A histidine at the end of a helix marks this site on the 2'-5' RNA ligase from Frondihabitans sp. PAMC 28766. Beside it lies a patch of leucines and methionines, bordered by glutamates, a lysine and an arginine. All structures and outcomes described here were computed, and none was measured in an experiment.

The target sequence was: MDEGRLLTVNATPEEVPAVVSRDLWPVHVTILGNFRVEGALEDVVADYVASLAKHTEAFTMRLGPRAQFGSDLTIPVLLAEHSMFHEMHELLSGEVTRLPGFDACEPSHWASGYRPHATLGSAVDIDDKDMLAIKWLTLASLTGNRAQRLRSIELL

The starting design, an 86-residue minibinder, was: MRRREFPKSDRELAEHLLEFARAAGDAELIAMLERFIANDEPTRQLRRIVFRLLIKHEEALAKYFFKRGVNITPRSVWRWLFGDRR

The two are predicted to dock like this:
């Protein structure tokens, strides 16, 4: 049984670079937090993301308010509460959680615990009430401090 | 039959999709739809079933309902999935 790579699905205003340091990650809203499936099934996950993205219209939403996330509530974020993020999360999570080898790194942040947000960082110049255009869905793999784009689909 | 409109309720949609799932021989979808109907499950569960059905059977679904004169098409089902039902 081949253990898969650590995966994540993100919504972004622009196409994510093919490889990027996580310190330089463009602004994004996570749809599926970090998870694994059996390696042979990574292409199946990509197909689910593509199917969803090809039928999802691009949208714009307002960021905020500010909040603190993480076990010690030390990670500053901007909430991104839009029904489309919840819908995308529900549909994709319903499929990926049934795949062999599925394992979420932070399962309490899936399903009823899912709260869409943008993580604030020194390289990201966004703030409360800024508008964020969502035009892309991306499946990426994570290795240490690097993200590799596996599949990226522009929304309608 | 002169009826061509998209189902007006979750139950009616599920009953049509169950007929399709049986014709397609998809035991998993059959079981999910039977449970949905028997337990009067919430719309959230039907959305999950529909997404799975579209992923697996979009082209077959189009052919099946075209022959039967019911306005269930990939386009109308995707529109239902993303909120036309609001």
């Amino acid at each position: 049984m081949d253990e898969g790579r650590l995966l994540t699905v993100n919504a972004t205003p622009e196409e994510v670079p093919a490889v990027v340091s996580r310190d330089l990650w463009p602004v994004h809203v996570t749809i599926l937090g970090n998870f694994r499936v059996e390696g042979a099934l990574e292409d199946v996950v990509a197909d689910y993301v593509a199917s969803l993205a090809k039928h999802t219209e691009a949208f714009t939403m307002r960021l905020g308010p500010r909040a603190q996330f993480g076990s010690d509530l030390t990670i500053p974020v901007l909430l991104a509460e839009h029904s489309m993020f919840h819908e995308m999360h529900e549909l994709l999570s319903g499929e990926v959680t049934r795949l062999p080898g599925f394992d979420a790194c932070e399962p309490s942040h899936w399903a009823s615990g899912y709260r869409p947000h943008a993580t604030l960082g020194s390289a990201v110049d966004i703030d409360d009430k800024d508008m964020l255009a969502i035009k892309w869905l991306t499946l990426a793999s994570l290795t240490g401090n690097r993200a590799q784009r596996l599949r990226s689909i522009e929304l309608l | 039959m002169r009826r061509r409109e998209f189902p007006k309720s979750d139950r009616e949609l599920a009953e049509h999709l169950l007929e399709f799932a049986r014709a397609a021989g998809d035991a998993e979808l059959i079981a999910m739809l039977e449970r949905f109907i028997a337990n009067d499950e919430p719309t959230r569960q039907l959305r999950r079933i529909v997404f799975r059905l579209l992923i697996k059977h979009e082209e077959a679904l189009a052919k099946y309902f075209f022959k039967r004169g019911v306005n269930i098409t990939p386009r109308s089902v995707w529109r239902w999935l993303f909120g036309d039902r609001r």

The binder's third helix laid Phe51 against target Leu52, Leu91 and Glu95, while Arg47 and Arg52 formed salt bridges with target Glu87 and Glu95. Its fourth helix set Trp78 against target His55, and Leu81 and Phe82 on the hydrophobic patch. This design was the first running best.

The first candidate changed binder Phe51 to Ile and Phe82 to Trp, and ranked far worse. Both phenylalanines had rested on target Leu52 and Leu91, and no reliable binding arrangement emerged without them. A shorter, branched isoleucine may have underfilled one space, or tryptophan overfilled the other.

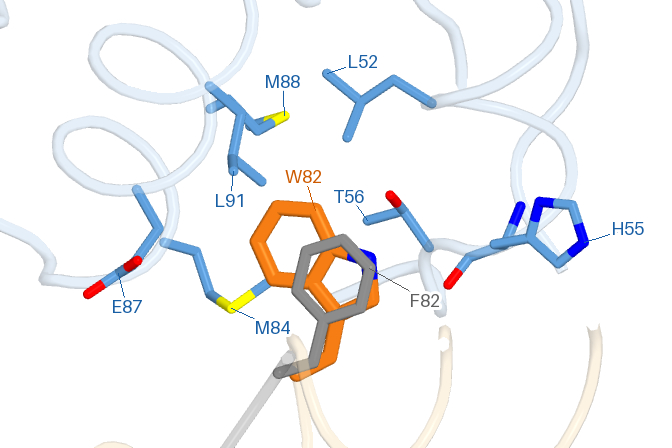
Binder Phe82 to Trp near target Leu52, His55, Met84 and Leu91, with the old side chain gray, the new one orange and target residues blue. Throughout, dashed lines are the polar contacts of just the one model drawn; a bond that most other predictions lack is treated as absent in the text.

Changing binder Glu28 to Trp and Arg47 to Asn brought a predicted loss. Glu28's salt bridge with target Arg98 gave way to a glancing contact. Arg47 had bridged to target Glu87 and Glu90, whereas the short, neutral asparagine only grazed target Leu91. Losing these charge pairs plausibly contributed.

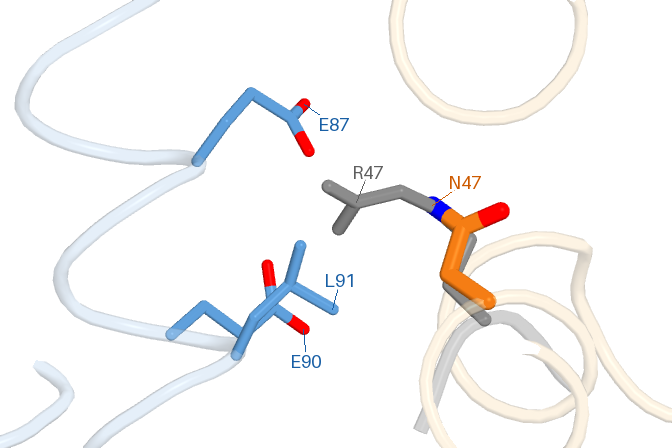
Binder Arg47 to Asn, with target Glu87, Glu90 and Leu91.

With binder Glu28 to Asp and Arg47 to Lys, the ranking was essentially unchanged. The shorter aspartate no longer reached target Arg98, and lysine kept the bridge to target Glu87 but not to Glu90. Those lost bridges therefore seemed dispensable, but the starting design remained the running best.

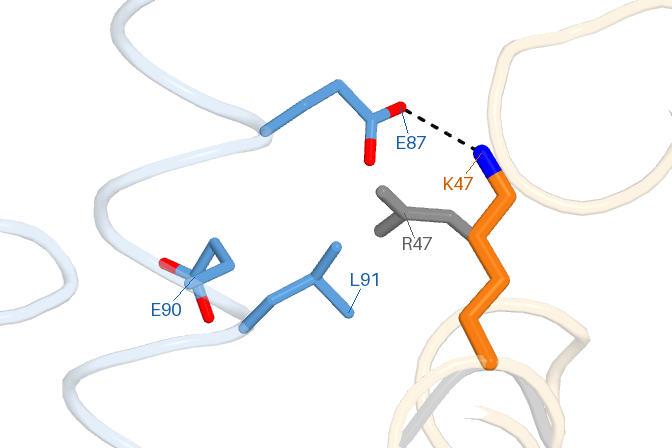
Binder Arg47 to Lys, with target Glu87, Glu90 and Leu91.

The next candidate, binder Glu28 to Tyr and Arg52 to Lys, was predicted to impair binding. Tyrosine found no steady partner. Lysine preserved the bridge to target Glu95 but lost arginine's packing against target Arg98, and binder Phe51 slipped off target Leu52. Positive charge alone may not have replaced arginine's broad, flat tip.

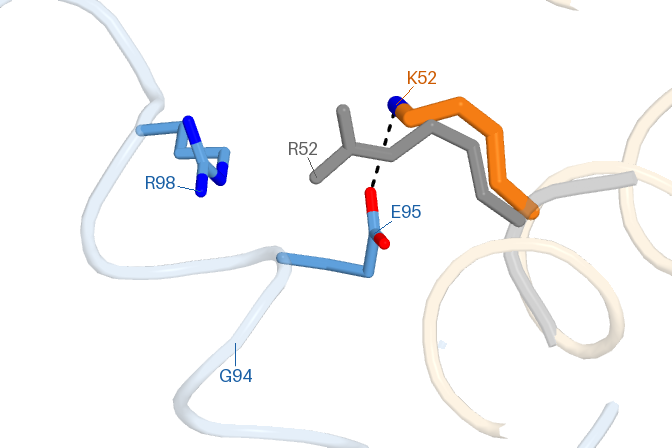
Binder Arg52 to Lys, with target Gly94, Glu95 and Arg98.

Binder Arg47 to Lys, Lys56 to Arg and Arg68 to Lys together gave a predicted gain. Lys47 again paired with target Glu87 alone, and binder Glu58 acquired a hydrogen bond to target His55. Positions 56 and 68 had no steady target contact before or after, so the source of the gain was unclear. All three changes entered the running best.

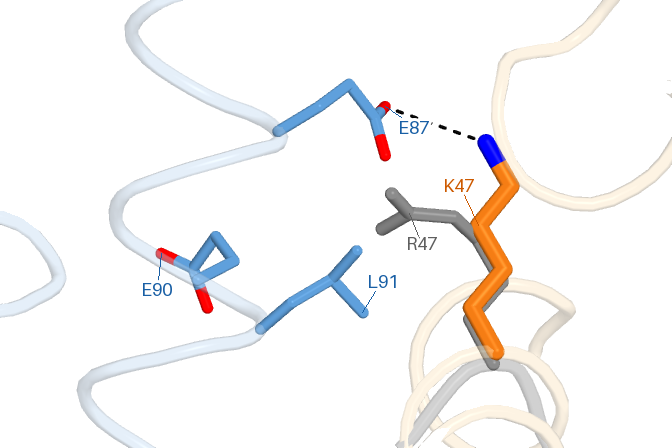
Binder Arg47 to Lys beside target Glu87, Glu90 and Leu91.

A large predicted loss followed binder Arg48 to Lys and Phe51 to His. Arg48 had bridged to target Glu90, and Phe51 had lain against target Leu52, Leu91, Leu92 and Glu95. The candidate could not be placed with confidence. A polar histidine ring probably suited those leucines poorly, although the lysine may have shared the blame.

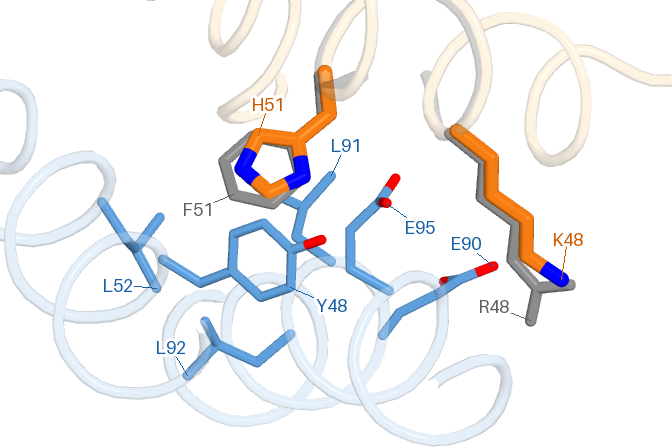
Binder Phe51 to His and Arg48 to Lys, with target Leu52, Glu90, Leu91, Leu92 and Glu95.

The candidate carrying binder Arg52 to Lys, Glu58 to Lys and Arg79 to Asn ranked far worse. It had no dependable placement on the target. Previously, Arg52 had engaged target Glu95 and Arg98, Glu58 had bonded to target His55, and Arg79 had lacked a steady partner. Reversing the charge at 58, near target Lys54, may have added repulsion.

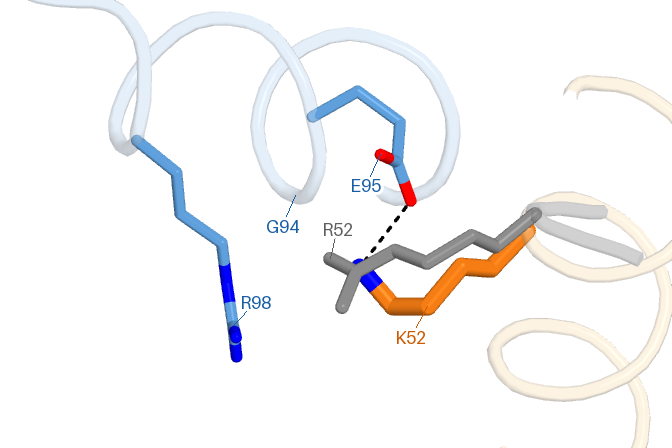
Binder Arg52 to Lys beside target Gly94, Glu95 and Arg98.

Binder Lys47 to Asn, Arg52 to Gln and Trp78 to Thr were predicted to impair binding. Asparagine gave up the salt bridge to target Glu87, and glutamine reduced the one with target Glu95 to a hydrogen bond. Threonine still touched target His55 but lost tryptophan's contact with target Leu52. Removing two positive charges from an acidic edge was a likely cost.

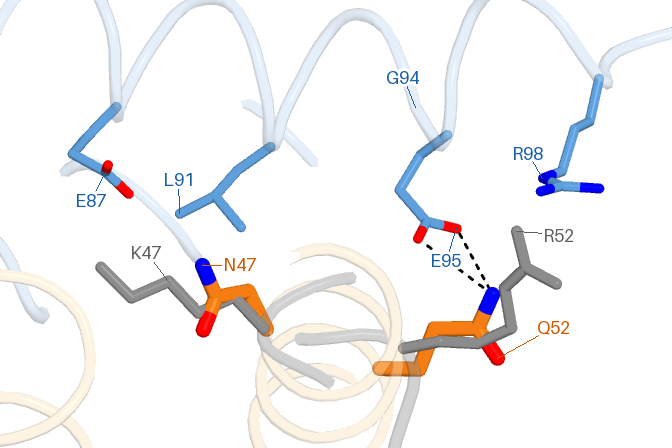
Binder Arg52 to Gln and Lys47 to Asn, with target Glu87, Leu91, Glu95 and Arg98.

Changing binder Phe66 to Asp and Phe82 to Leu produced a large predicted gain. Phe82 had touched target Leu52, Thr56, Met84, Glu87 and Leu91; leucine settled against target Leu52, His55 and Thr56. Binder Glu58 lost its hydrogen bond, and position 66 stayed clear of the target. Leucine may have fitted more comfortably, or aspartate may have acted through the binder's fold or charge, but the contacts did not settle the matter. Both were carried into the running best.

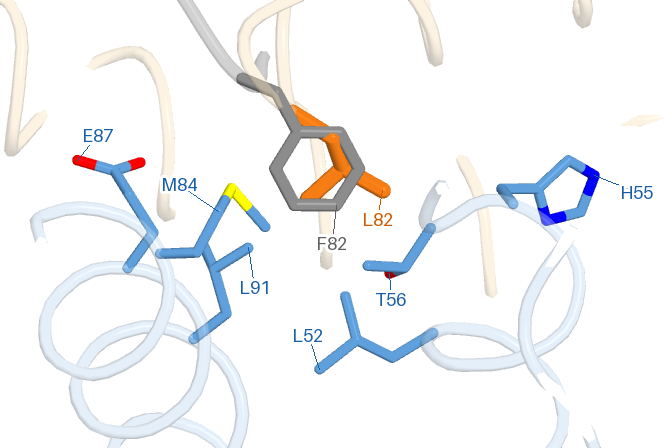
Binder Phe82 to Leu, with target Leu52, His55, Thr56, Met84, Glu87 and Leu91.

Next came binder Glu28 to Asp and Lys47 to Met, which ranked worse. Aspartate again fell short of target Arg98. Methionine packed against target Glu87 as lysine had, but could form no salt bridge. Since Asp28 had earlier been tolerated alongside Lys47, the missing positive charge was the likelier cause.

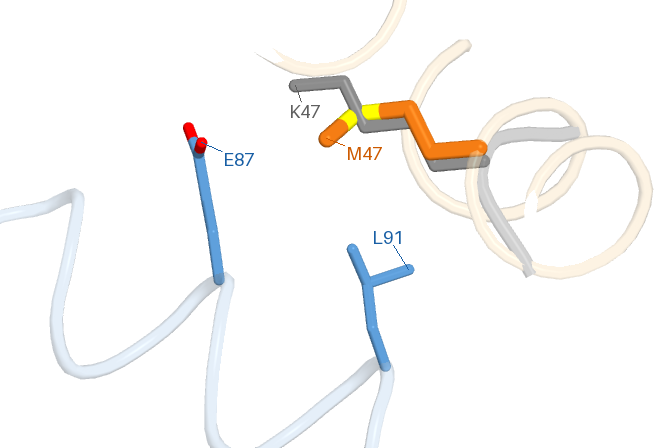
Binder Lys47 to Met, with target Glu87 and Leu91.

Binder Lys47 to Ala and Arg52 to Glu led to a large predicted loss. The bridges to target Glu87 and Glu95 disappeared, leaving alanine brushing target Leu91 and glutamate brushing target Tyr48. The binder shifted on the site, and its Phe51 left target Leu52 for Tyr48. The charge pairs may thus have helped hold the helix in register.

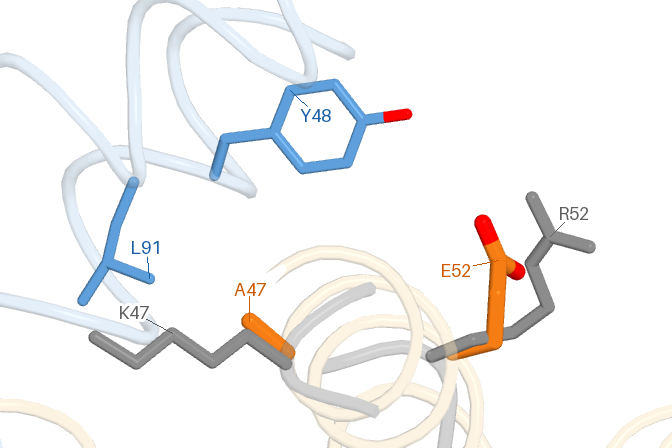
Binder Arg52 to Glu and Lys47 to Ala, with target Tyr48 and Leu91 and the old binder laid onto the new pose.

The pairing of binder Lys67 to Glu with Trp78 to Thr was predicted to improve binding. Position 67 had no steady target contact in either form. Tryptophan had packed against target Leu52 and His55, hydrogen bonding to the latter; threonine lay against target His55 and Thr56. Binder Glu58 now bonded to target His55 and bridged to target Lys54. The smaller residue perhaps allowed a closer approach, though Thr78 had also appeared in a losing candidate and was never tested alone. Both changes joined the running best.

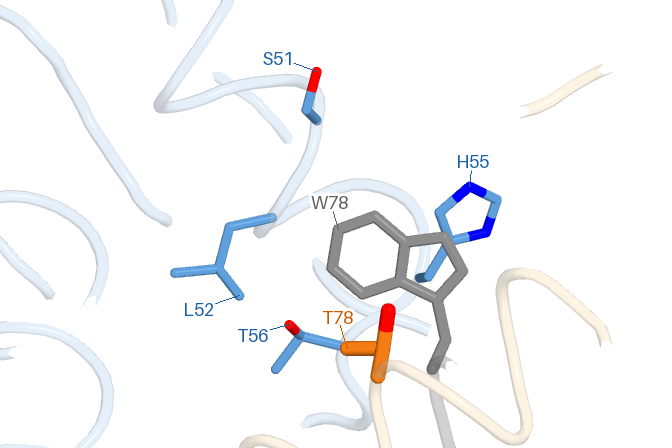
Binder Trp78 to Thr, with target Ser51, Leu52, His55 and Thr56.

Binder Glu58 to Ala and Arg85 to Ser left the ranking about level. Alanine surrendered the bonds to target Lys54 and His55. Serine, in a loop where arginine had lacked a partner, hydrogen bonded to target Glu87, and binder Arg44 gained a bridge to the same residue. Gains and losses may have cancelled, and neither change was kept.

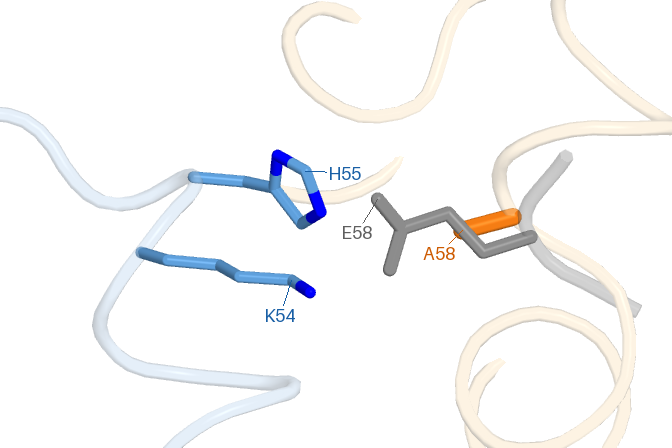
Binder Glu58 to Ala, with target Lys54 and His55.

Changing binder His16 to Phe and Val77 to Ile made no appreciable predicted difference. These positions, in the first and fourth helices, had no steady contact with the target before or after, so the added hydrophobic bulk offered the interface nothing obvious. The running best stood.

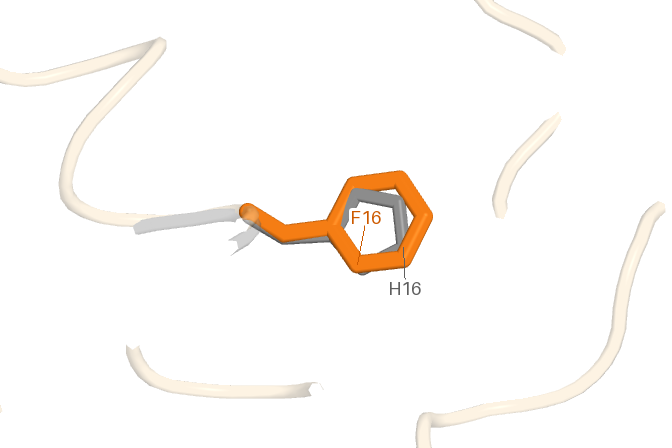
Binder His16 to Phe, with no target residue close enough to be drawn.

A candidate combining binder Glu58 to Ala, Pro74 to Tyr and Arg75 to Asp ranked far worse. Glu58 had engaged target Lys54 and His55, Pro74 had rested on target His55, and Arg75 had bridged to target Glu57 while packing against target Leu156. No replacement held a steady contact, and binder Arg79 also lost its bridge to target Glu57. Ala58 had been tolerated before, which cast suspicion on the other changes, including an acid placed near an acid.

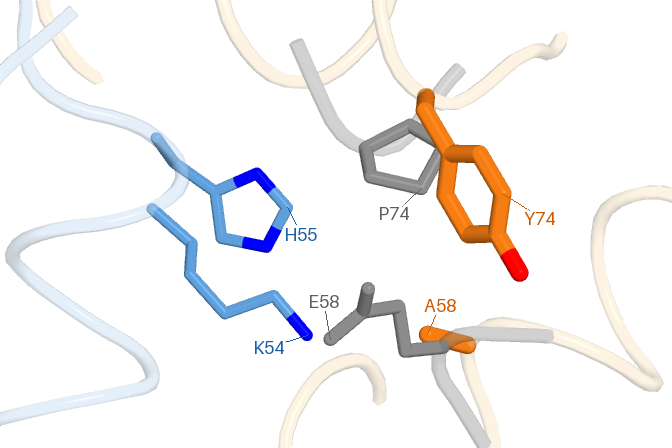
Binder Glu58 to Ala and Pro74 to Tyr, with target Lys54 and His55.

Binder Arg52 to Glu and Arg75 to Pro brought a predicted loss. Glutamate formed a salt bridge with target Arg98, but now faced the like charge of target Glu95, arginine's former partner. Proline gave up target Glu57 and Leu156, only skimming His55. The new charge pair apparently did not repay these losses.

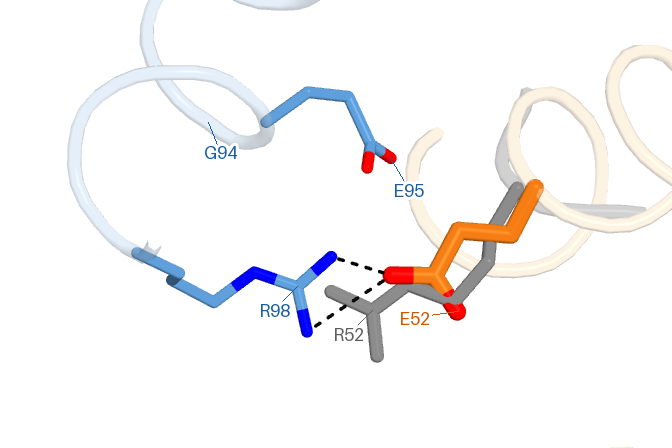
Binder Arg52 to Glu, with target Gly94, Glu95 and Arg98.

Binder Lys47 to Glu, Arg75 to Met and Leu81 to Phe were predicted to impair binding severely. The original residues had met target Glu87, Glu57 and Leu91 respectively, and no credible arrangement was found for their replacements. Repulsion at 47, a missing charge at 75 and crowding at 81 were all possible causes.

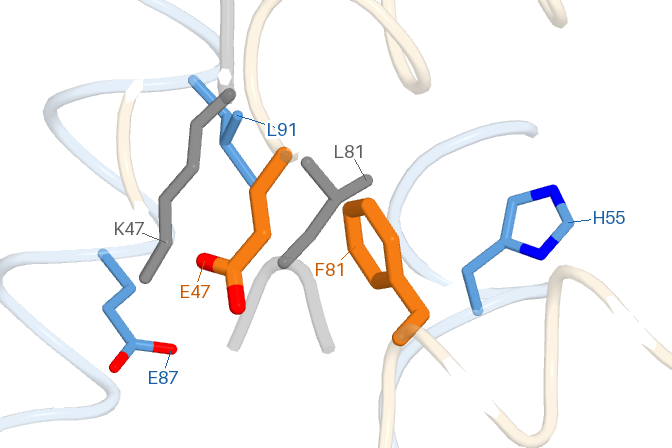
Binder Lys47 to Glu and Leu81 to Phe, with target His55, Glu87 and Leu91.

Changing binder Glu28 to Leu, Arg48 to Lys and Glu58 to Val gave a large predicted loss. The model could not confidently seat this candidate. By now Glu28 and Arg48 only grazed target Arg98 and Glu95, while Glu58 held target Lys54 and His55. Those contacts did not fully explain the outcome, given the earlier tolerance of Ala58. Valine's poor fit in helices may have mattered.

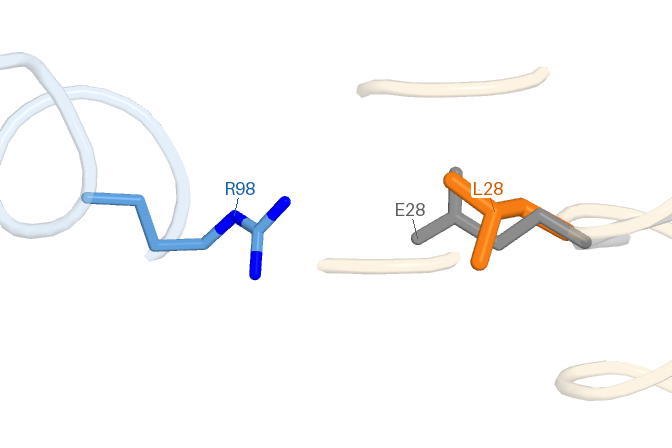
Binder Glu28 to Leu near target Arg98, with the variant laid onto the earlier design's pose.

The overall best was the candidate that added Lys67 to Glu and Trp78 to Thr. It also carried Arg47 to Lys, Lys56 to Arg, Phe66 to Asp, Arg68 to Lys and Phe82 to Leu. It ranked far better than the starting design, with a confidently predicted interface.

Its sequence was: MRRREFPKSDRELAEHLLEFARAAGDAELIAMLERFIANDEPTRQLKRIVFRLLIRHEEALAKYFDEKGVNITPRSVTRWLLGDRR

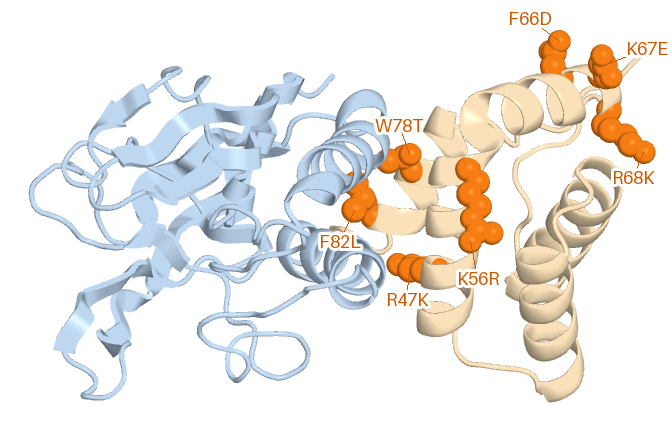
The final complex, with the target pale blue, the binder pale orange and side chains differing from the start as orange spheres.

Because changes always came in groups, the lessons for single positions remained inferences. The predictions favored a hydrophobic center, with binder Phe51 on target Leu52, Leu91 and Leu92, Ile55 on target Tyr48, Leu81 on target Leu91, and Leu82 reaching target Leu52, Met84 and Met88. Around target His55, they favored compact binder residues, Pro74 and Thr78, with Glu58 a useful but apparently replaceable partner.

At the rim, the predictions favored positive binder side chains facing the target's glutamates: Lys47 for Glu87, Arg52 for Glu95, and Arg75 and Arg79 for Glu57. A bridge from binder position 28 to target Arg98 appeared optional. The changes to avoid were those seen only in candidates that ranked worse: neutral or acidic residues at binder positions 47 and 75, any tested replacement of Phe51 or Arg52, lysine at 48, and bulkier rings at 74, 81 or 82.